Biochemist: The residue that stands out at this site is a phenylalanine, presented on a strand of the target, an ImmA/IrrE family metallo-endopeptidase from Bacilli. We have a 76-residue minibinder against it.

Target: MDKIDFTLKKLLKKHETNDVEKLIKCSGILLLHTELDRDTWGFTCSHKRITSIVINQNLTHETSTFVMAHELGHALLHKGVNTPFLRNVTTGTFIPRIEKEANQFAFKLLLNSFENYEAMTKYQILDTLSLPDEMERFIKK

Starting binder: NKKLSKEEFEEYMKVFEKFIEKYASSLSPKMIRKLEKIFEQMVEQGATLEEVEDQLLGFFKFFLRKRRRKKKKKKQ

This is the structural model for those sequences.
């Protein structure tokens, strides 16, 4: 069982919910909303064991939910990293790997109730989650 | 969930006001509004005075860094 699957299974078992907002709050993470520029969807900020997830208030509910899941992935998998989730940033090799892991975590969490999501096309996944087509690039098949 | 006493809330407001005053020369009205909204949510969610102060500084540095990058991009 890989790191992402282990972390997700532990999280869901501990809190007995797959609601991302509830999972964040039950994990002792502050969930904050404010205006951010268009290119910044959210970020995680950690200090002295307190973690905040900040979400761009201008996102749709569905996009906001994905960003919450993505940032929760960072909070659980990448402790001590305060990397913003940027709409269109291609970064160095290290940063893309961390973003790929957070994206994988987010999709696995949001699709947790679907047993056959591995057979879904990228556009079926986006349609199911009500996410814009531009987010296709975050799905690895 | 826990309601703050009037005295406790005033203590949080003093922390916020001191922070704004300390960094006034670097704060735009837009940045102050963003920080105020975040401050209110942190208090509502039960953050301690130390946690609020630390997180405000972190958010301020984040917003300041992005402001510098925008100015650099406009000159190009």
């Amino acid at each position: 069982m890989d790191k992402i699957d282990f972390t997700l299974k532990k999280l869901l078992k501990k809190h007995e919910t797959n609601d991302v907002e509830k999972l964040i709050k039950c994990s002792g993470i502050l969930l904050l909303h404010t205006e951010l520029d268009r290119d910044t969807w959210g970020f995680t900020c950690s200090h002295k064991r307190i973690t905040s997830i900040v979400i761009n208030q201008n996102l749709t509910h569905e996009t906001s939910t994905f960003v919450m899941a993505h940032e929760l992935g960072h909070a659980l998998l990448h402790k001590g990293v305060n990397t913003p989730f940027l709409r269109n940033v291609t970064t160095g090799t290290f940063i893309p790997r961390i973003e790929k892991e957070a994206n994988q975590f987010a999709f696995k969490l949001l699709l947790n109730s679907f047993e056959n999501y591995e057979a879904m096309t990228k556009y079926q996944i986006l349609d199911t989650l009500s996410l814009p087509d531009e987010m296709e690039r975050f799905i690895k098949k | 969930n826990k309601k703050l006493s009037k005295e406790e809330f005033e203590e949080y407001m003093k922390v916020f006001e001191k922070f704004i005053e300390k960094y006034a020369s670097s704060l735009s009205p837009k940045m102050i509004r963003k920080l105020e909204k975040i401050f209110e949510q942190m208090v509502e969610q039960g953050a301690t005075l130390e946690e609020v102060e630390d997180q405000l500084l972190g958010f301020f540095k984040f917003f300041l860094r992005k402001r510098r990058r925008k100015k650099k991009k406009k000159k190009q």

How do they meet?

Structural biologist: The binder's helices 2 and 3 lie across strands bearing that phenylalanine, the target's F43, along with its L30, L32 and V54. Polar loops flank this greasy patch. All structures and binding effects here are predictions from computer-modelled interfaces, not measurements.

Biochemist: What happens when the binder takes Q45E in helix 2 and F63I in helix 3?

Structural biologist: Predicted binding is greatly reduced, and no reliable pose emerges. Q45 originally hydrogen-bonds to the backbone of the target's L31, and F63 rests on the target's L36. Glutamate lacks the amide hydrogen-bond donor and isoleucine has less reach, so either could be responsible.

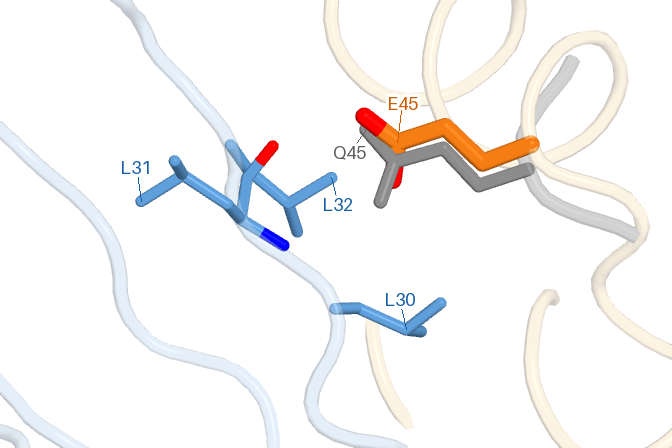
Q45E near the target's L30, L31 and L32, with the mutant laid onto the earlier pose (old side chain gray, new orange, target residues blue). Dashes in these pictures mark polar contacts in a single prediction; the discussion ignores those that don't recur across predictions.

Biochemist: And Q41V, in helix 2?

Structural biologist: That mutant is expected to be a much weaker binder. Q41 lies against the target's L32 and H33 and hydrogen-bonds to the H33 backbone. Valine is short and cannot make that bond, which may be why the model finds no convincing placement.

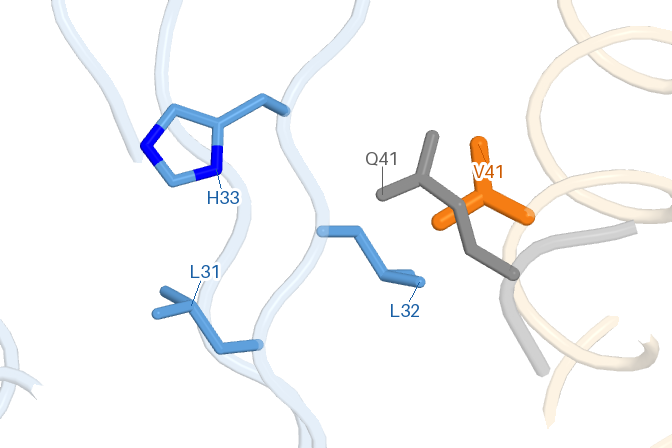
Q41V beside the target's L31, L32 and H33.

Biochemist: What about E51D, in helix 3?

Structural biologist: Predicted binding is essentially unchanged. Aspartate keeps glutamate's contact with the target's I50 and adds a salt bridge to its R49, with no evident gain. The starting design remains the running best.

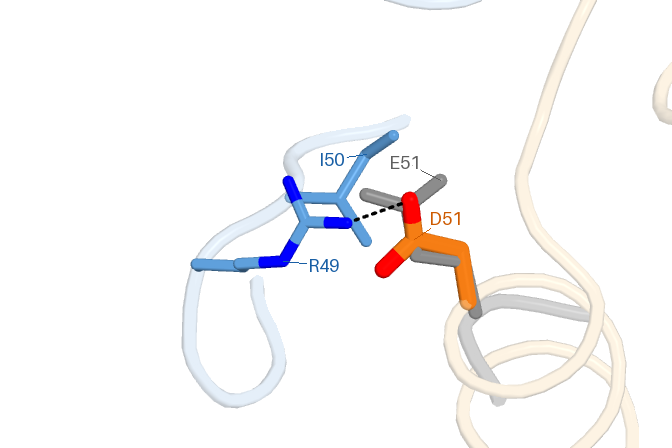
E51D with the target's R49 and I50.

Biochemist: And D54E, on the same helix?

Structural biologist: It is predicted to weaken binding. Aspartate only grazes the target's H47 and K48, while the longer glutamate presses against both. The extra contact doesn't account for the loss.

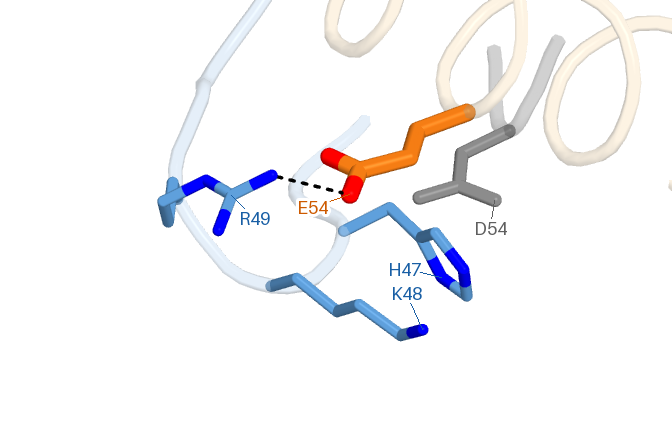
D54E near the target's H47, K48 and R49.

Biochemist: Suppose D54E comes with F59M.

Structural biologist: Predicted binding is about unchanged from the running best. E54 now leans only on the target's K48. F59 covers the target's L32, F43, C45, S52 and V54, whereas methionine keeps L32, C45 and V54. Since D54E alone is unfavorable, this flexible hydrophobic side chain seems to compensate, though the contacts don't show how. Neither replacement is kept.

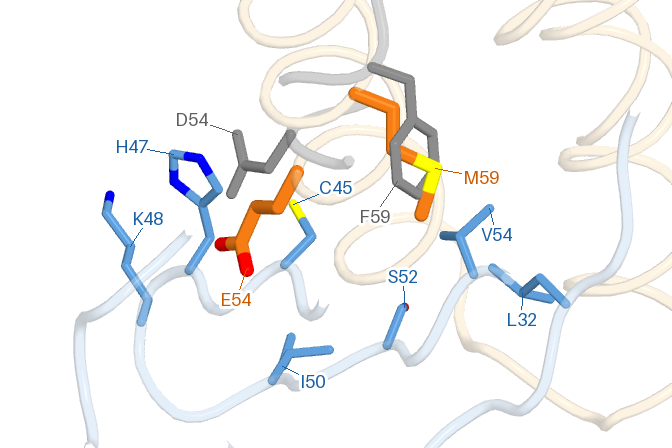
F59M and D54E among the target's L32, C45, H47, K48 and V54.

Biochemist: How does E51N fare?

Structural biologist: This mutant is expected to be a weaker binder. Asparagine still touches the target's I50, as glutamate does. Because the similarly sized aspartate is tolerated, the likely difference is the loss of negative charge near the target's R49.

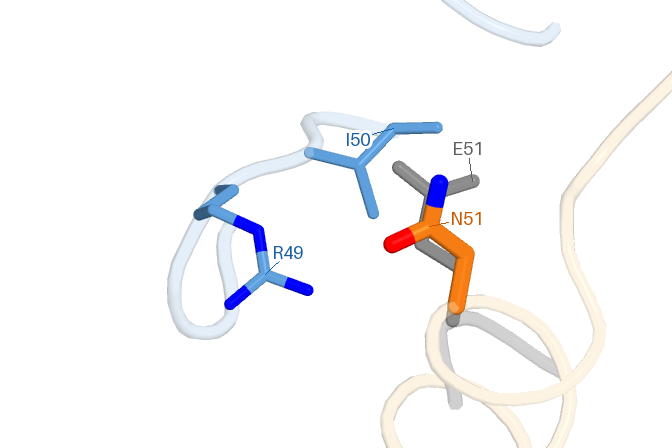
E51N next to the target's R49 and I50.

Biochemist: What does K34F do in helix 2?

Structural biologist: It is predicted to diminish binding. Lysine only brushes the target's T34 and E35, while the ring settles on its T34 and L36. Elsewhere, the binder's I38, Q55 and K61 gain contacts, but its F59, F63 and K66 lose theirs with the target's S52, L36 and T40, respectively. The ring may disturb the seating of helix 3.

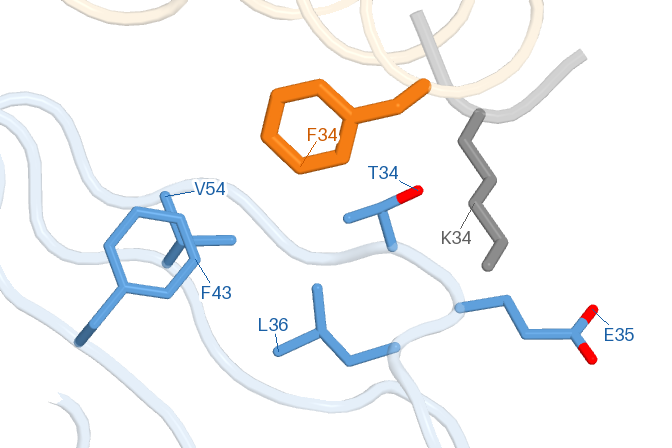
K34F with the target's T34, E35 and L36.

Biochemist: And K34R together with E50D, in helix 3?

Structural biologist: Predicted binding is improved, making this the running best. Unlike lysine, R34 packs against the target's E35 and L36, hydrogen-bonds to the E35 backbone and forms a salt bridge with the target's D37. Its own backbone bonds to the target's T34. Arginine's long reach and broad, positive tip suit this acidic loop. Binder position 50 has no lasting contact before or after, so arginine is the likelier cause, although no mutant separates the two.

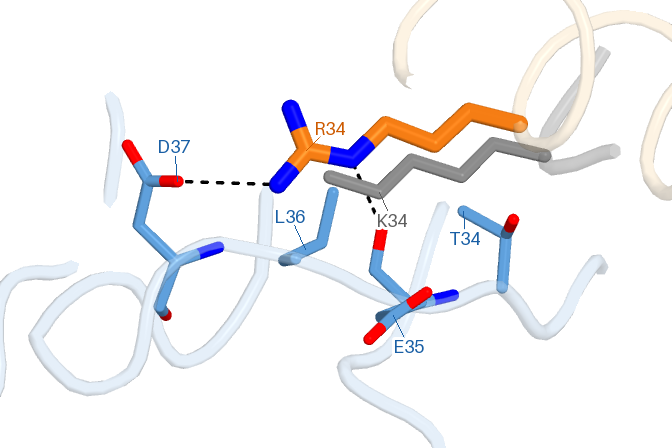
K34R alongside the target's T34, E35, L36 and D37.

Biochemist: On that background, what about Q41L with Q45F?

Structural biologist: The pair is predicted to weaken binding severely, leaving no trustworthy pose. The glutamines hydrogen-bond to the target's backbone at H33 and L31, and neither hydrophobic replacement can. Even beside leucines, a strand's exposed backbone probably needs polar partners.

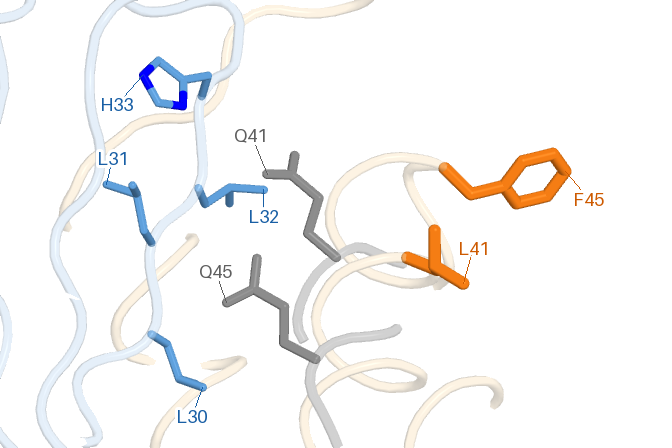
Q41L and Q45F facing the target's L30, L31, L32 and H33.

Biochemist: And D54S with Q55F, in helix 3?

Structural biologist: Predicted binding is sharply reduced. In the running best, D54 forms a salt bridge with the target's K48, and Q55 hydrogen-bonds to the target's S52 and I50 backbone. Serine merely touches the target's H47, while F55 moves onto its L32, S52 and V54. The binder's I38 gains contact with L32, but its F59 loses L32 and C45, and its M42 loses L30. Lost polar bonds and crowding could both contribute.

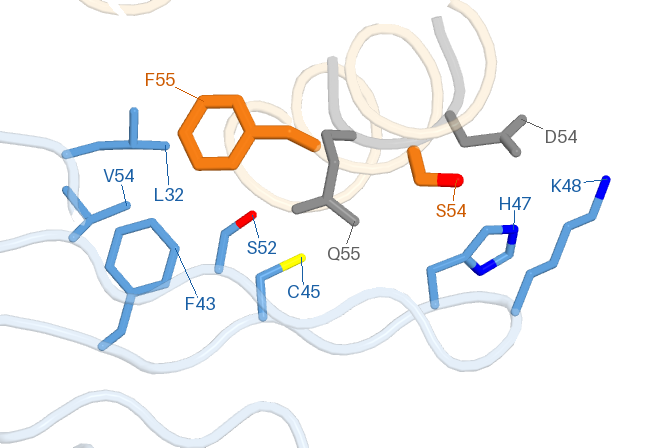
Q55F and D54S near the target's L32, C45, H47, K48, S52 and V54.

Biochemist: What comes of R34K plus Q55Y?

Structural biologist: We get what is expected to be a far weaker binder. It adopts another pose, where neither position holds on to the target. Arginine's loop contacts and glutamine's hydrogen bonds disappear together, so the blame can't be divided.

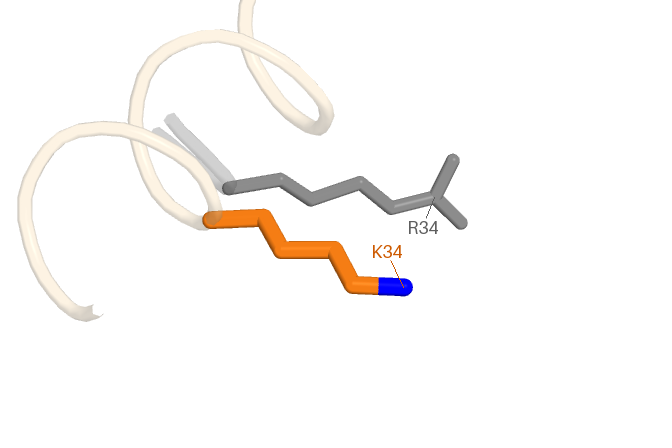
R34K, with the earlier binder laid onto the new pose and no target residue near enough to draw.

Biochemist: How about Q41N?

Structural biologist: It is predicted to diminish binding greatly. The pose changes, and asparagine has none of glutamine's contacts with the target's L32 and H33. It keeps the amide but is one carbon shorter, suggesting that reach matters as well as chemistry.

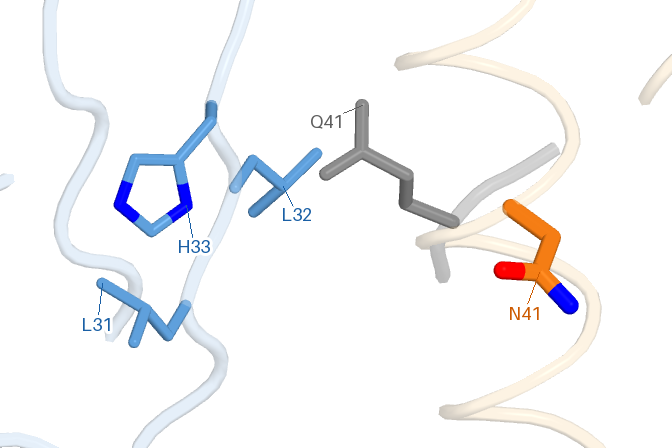
Q41N by the target's L31, L32 and H33.

Biochemist: And K37T, in helix 2?

Structural biologist: Predicted binding is effectively unchanged. Lysine's hydrogen bond to the target's Q57 gives way to threonine resting on the target's T34. That looks like an even trade, and the running best keeps lysine.

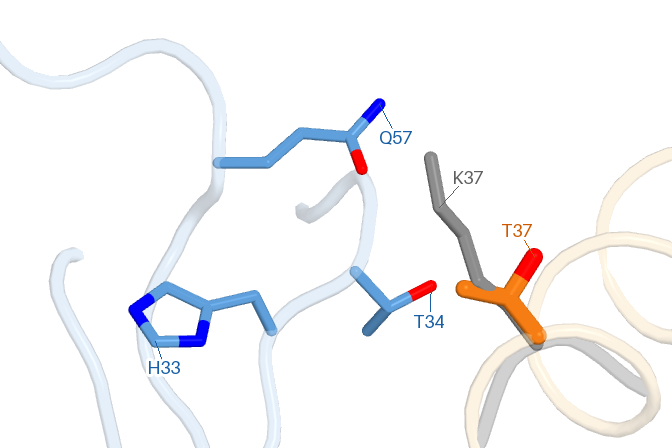
K37T with the target's H33, T34 and Q57.

Biochemist: What about E51W with F62M, both in helix 3?

Structural biologist: Together they are predicted to weaken binding considerably. Tryptophan retains contact with the target's I50. Methionine touches the target's F43 and P84, as phenylalanine does, and adds N82. Those contacts don't explain the drop, but losing the charge at binder position 51 or the ring at 62 might.

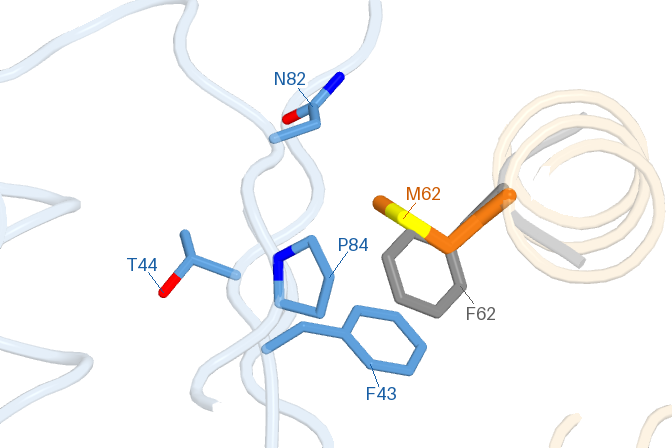
F62M near the target's F43, N82 and P84.

Biochemist: And R34N with M42W, in helix 2?

Structural biologist: Predicted binding is heavily reduced, with no dependable pose. Asparagine lacks arginine's charge and reach toward the target's D37. Tryptophan may also be too bulky where methionine fits against the target's L30 and L32.

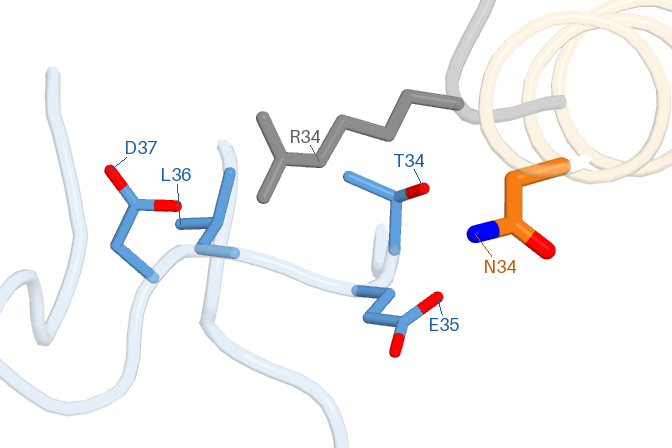
R34N beside the target's T34, E35, L36 and D37, with the mutant laid onto the earlier pose.

Biochemist: What does K66Q do, in helix 3?

Structural biologist: It is predicted to boost binding, and it joins the running best. Both side chains hydrogen-bond to the target's T40, so the contacts leave the gain unexplained. Perhaps a neutral amide keeps that bond while easing repulsion near the binder's very basic tail.

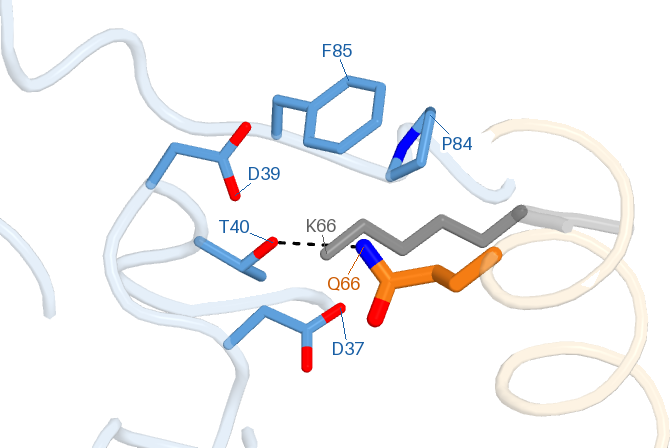
K66Q near the target's D37, D39 and T40.

Biochemist: And L4V, in a loop, with S26R, in helix 1?

Structural biologist: They leave predicted binding about unchanged and aren't carried forward. Neither position engages the target consistently, before or after.

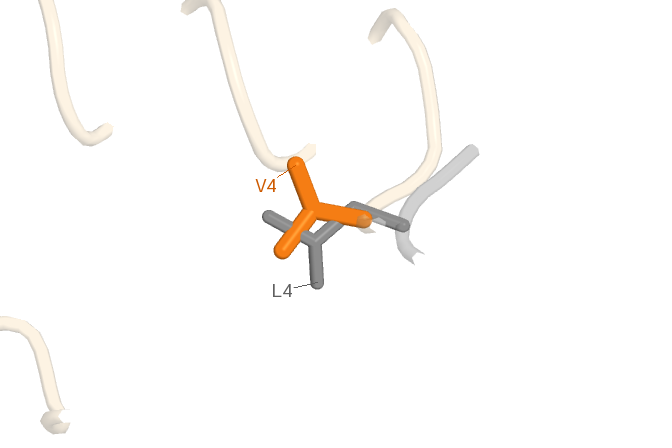
L4V, with no target residue close enough to draw.

Biochemist: How does F62R turn out?

Structural biologist: The mutant is expected to be a much weaker binder. Phenylalanine sits against the target's F43 and P84, whereas arginine finds no stable partner and the binder lies differently. A charge probably suits that nonpolar surface poorly.

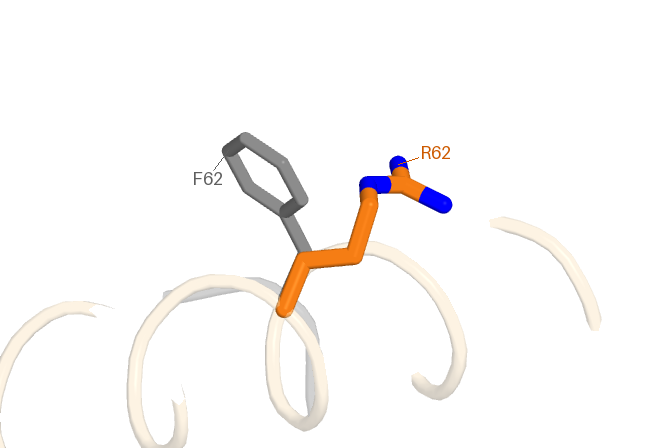
F62R, with the earlier binder laid onto the new pose and no target residue within drawing range.

Biochemist: What about I38Q with Q41V, in helix 2?

Structural biologist: Predicted binding is drastically reduced. The binder repositions, losing I38's packing on the target's T34 and Q41's hold on the target's L32 and H33. Q41V alone is very damaging in the starting design, so this says little about I38Q.

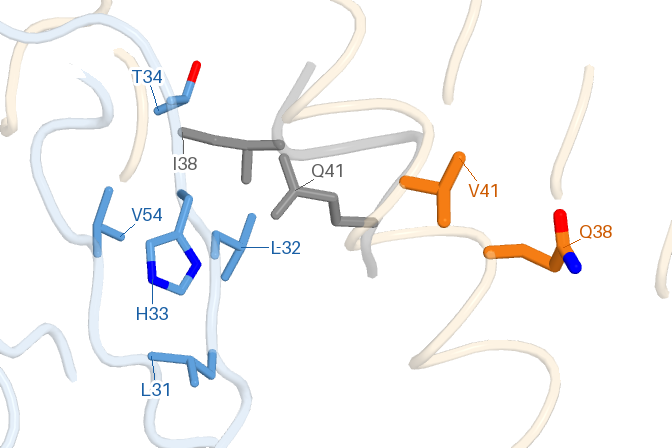
Q41V and I38Q near the target's L32, H33 and T34.

Biochemist: Which design comes out best overall?

Structural biologist: The one carrying K34R, E50D and K66Q. It is expected to be a far stronger binder than the start, and its interface is modelled with confidence.

Final binder: NKKLSKEEFEEYMKVFEKFIEKYASSLSPKMIRRLEKIFEQMVEQGATLDEVEDQLLGFFKFFLRQRRRKKKKKKQ

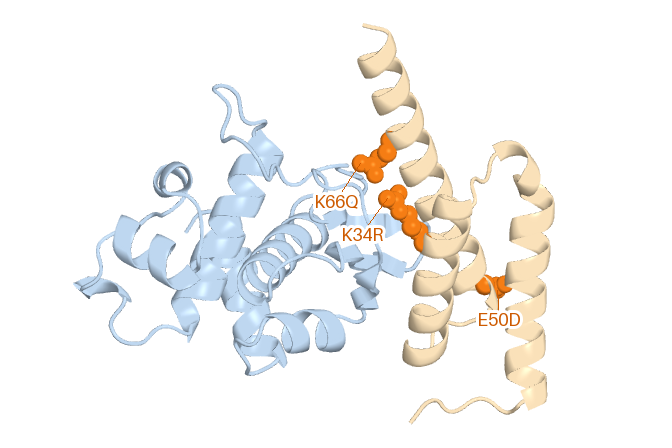
The final complex, with the target pale blue, the binder pale orange and the side chains that differ from the start as orange spheres.

Biochemist: So what does this target want from a binder?

Structural biologist: The predictions favor hydrophobic packing framed by precisely placed polar groups. The binder's M42, F59, F62 and F63 cover the target's L30, L32, F43, V54, P84 and L36, with methionine apparently acceptable at 59. Glutamine is favored at binder position 41, for the strand backbone. The glutamines at 45 and 55 also bond to the target's backbone and look worth keeping, though they change only in paired replacements.

Around the edge, the models favor binder R34 against the target's acidic loop, where the binder's K70 also pairs with D37. They prefer binder Q66 beside the target's T40, and an acid at binder position 51 and aspartate at 54 near the target's R49 and K48.

They argue against shortening Q41, trading the interface glutamines for hydrophobic residues, or putting a ring at binder position 34 or a positive charge at 62. Extra contact alone is no guarantee of better predicted binding.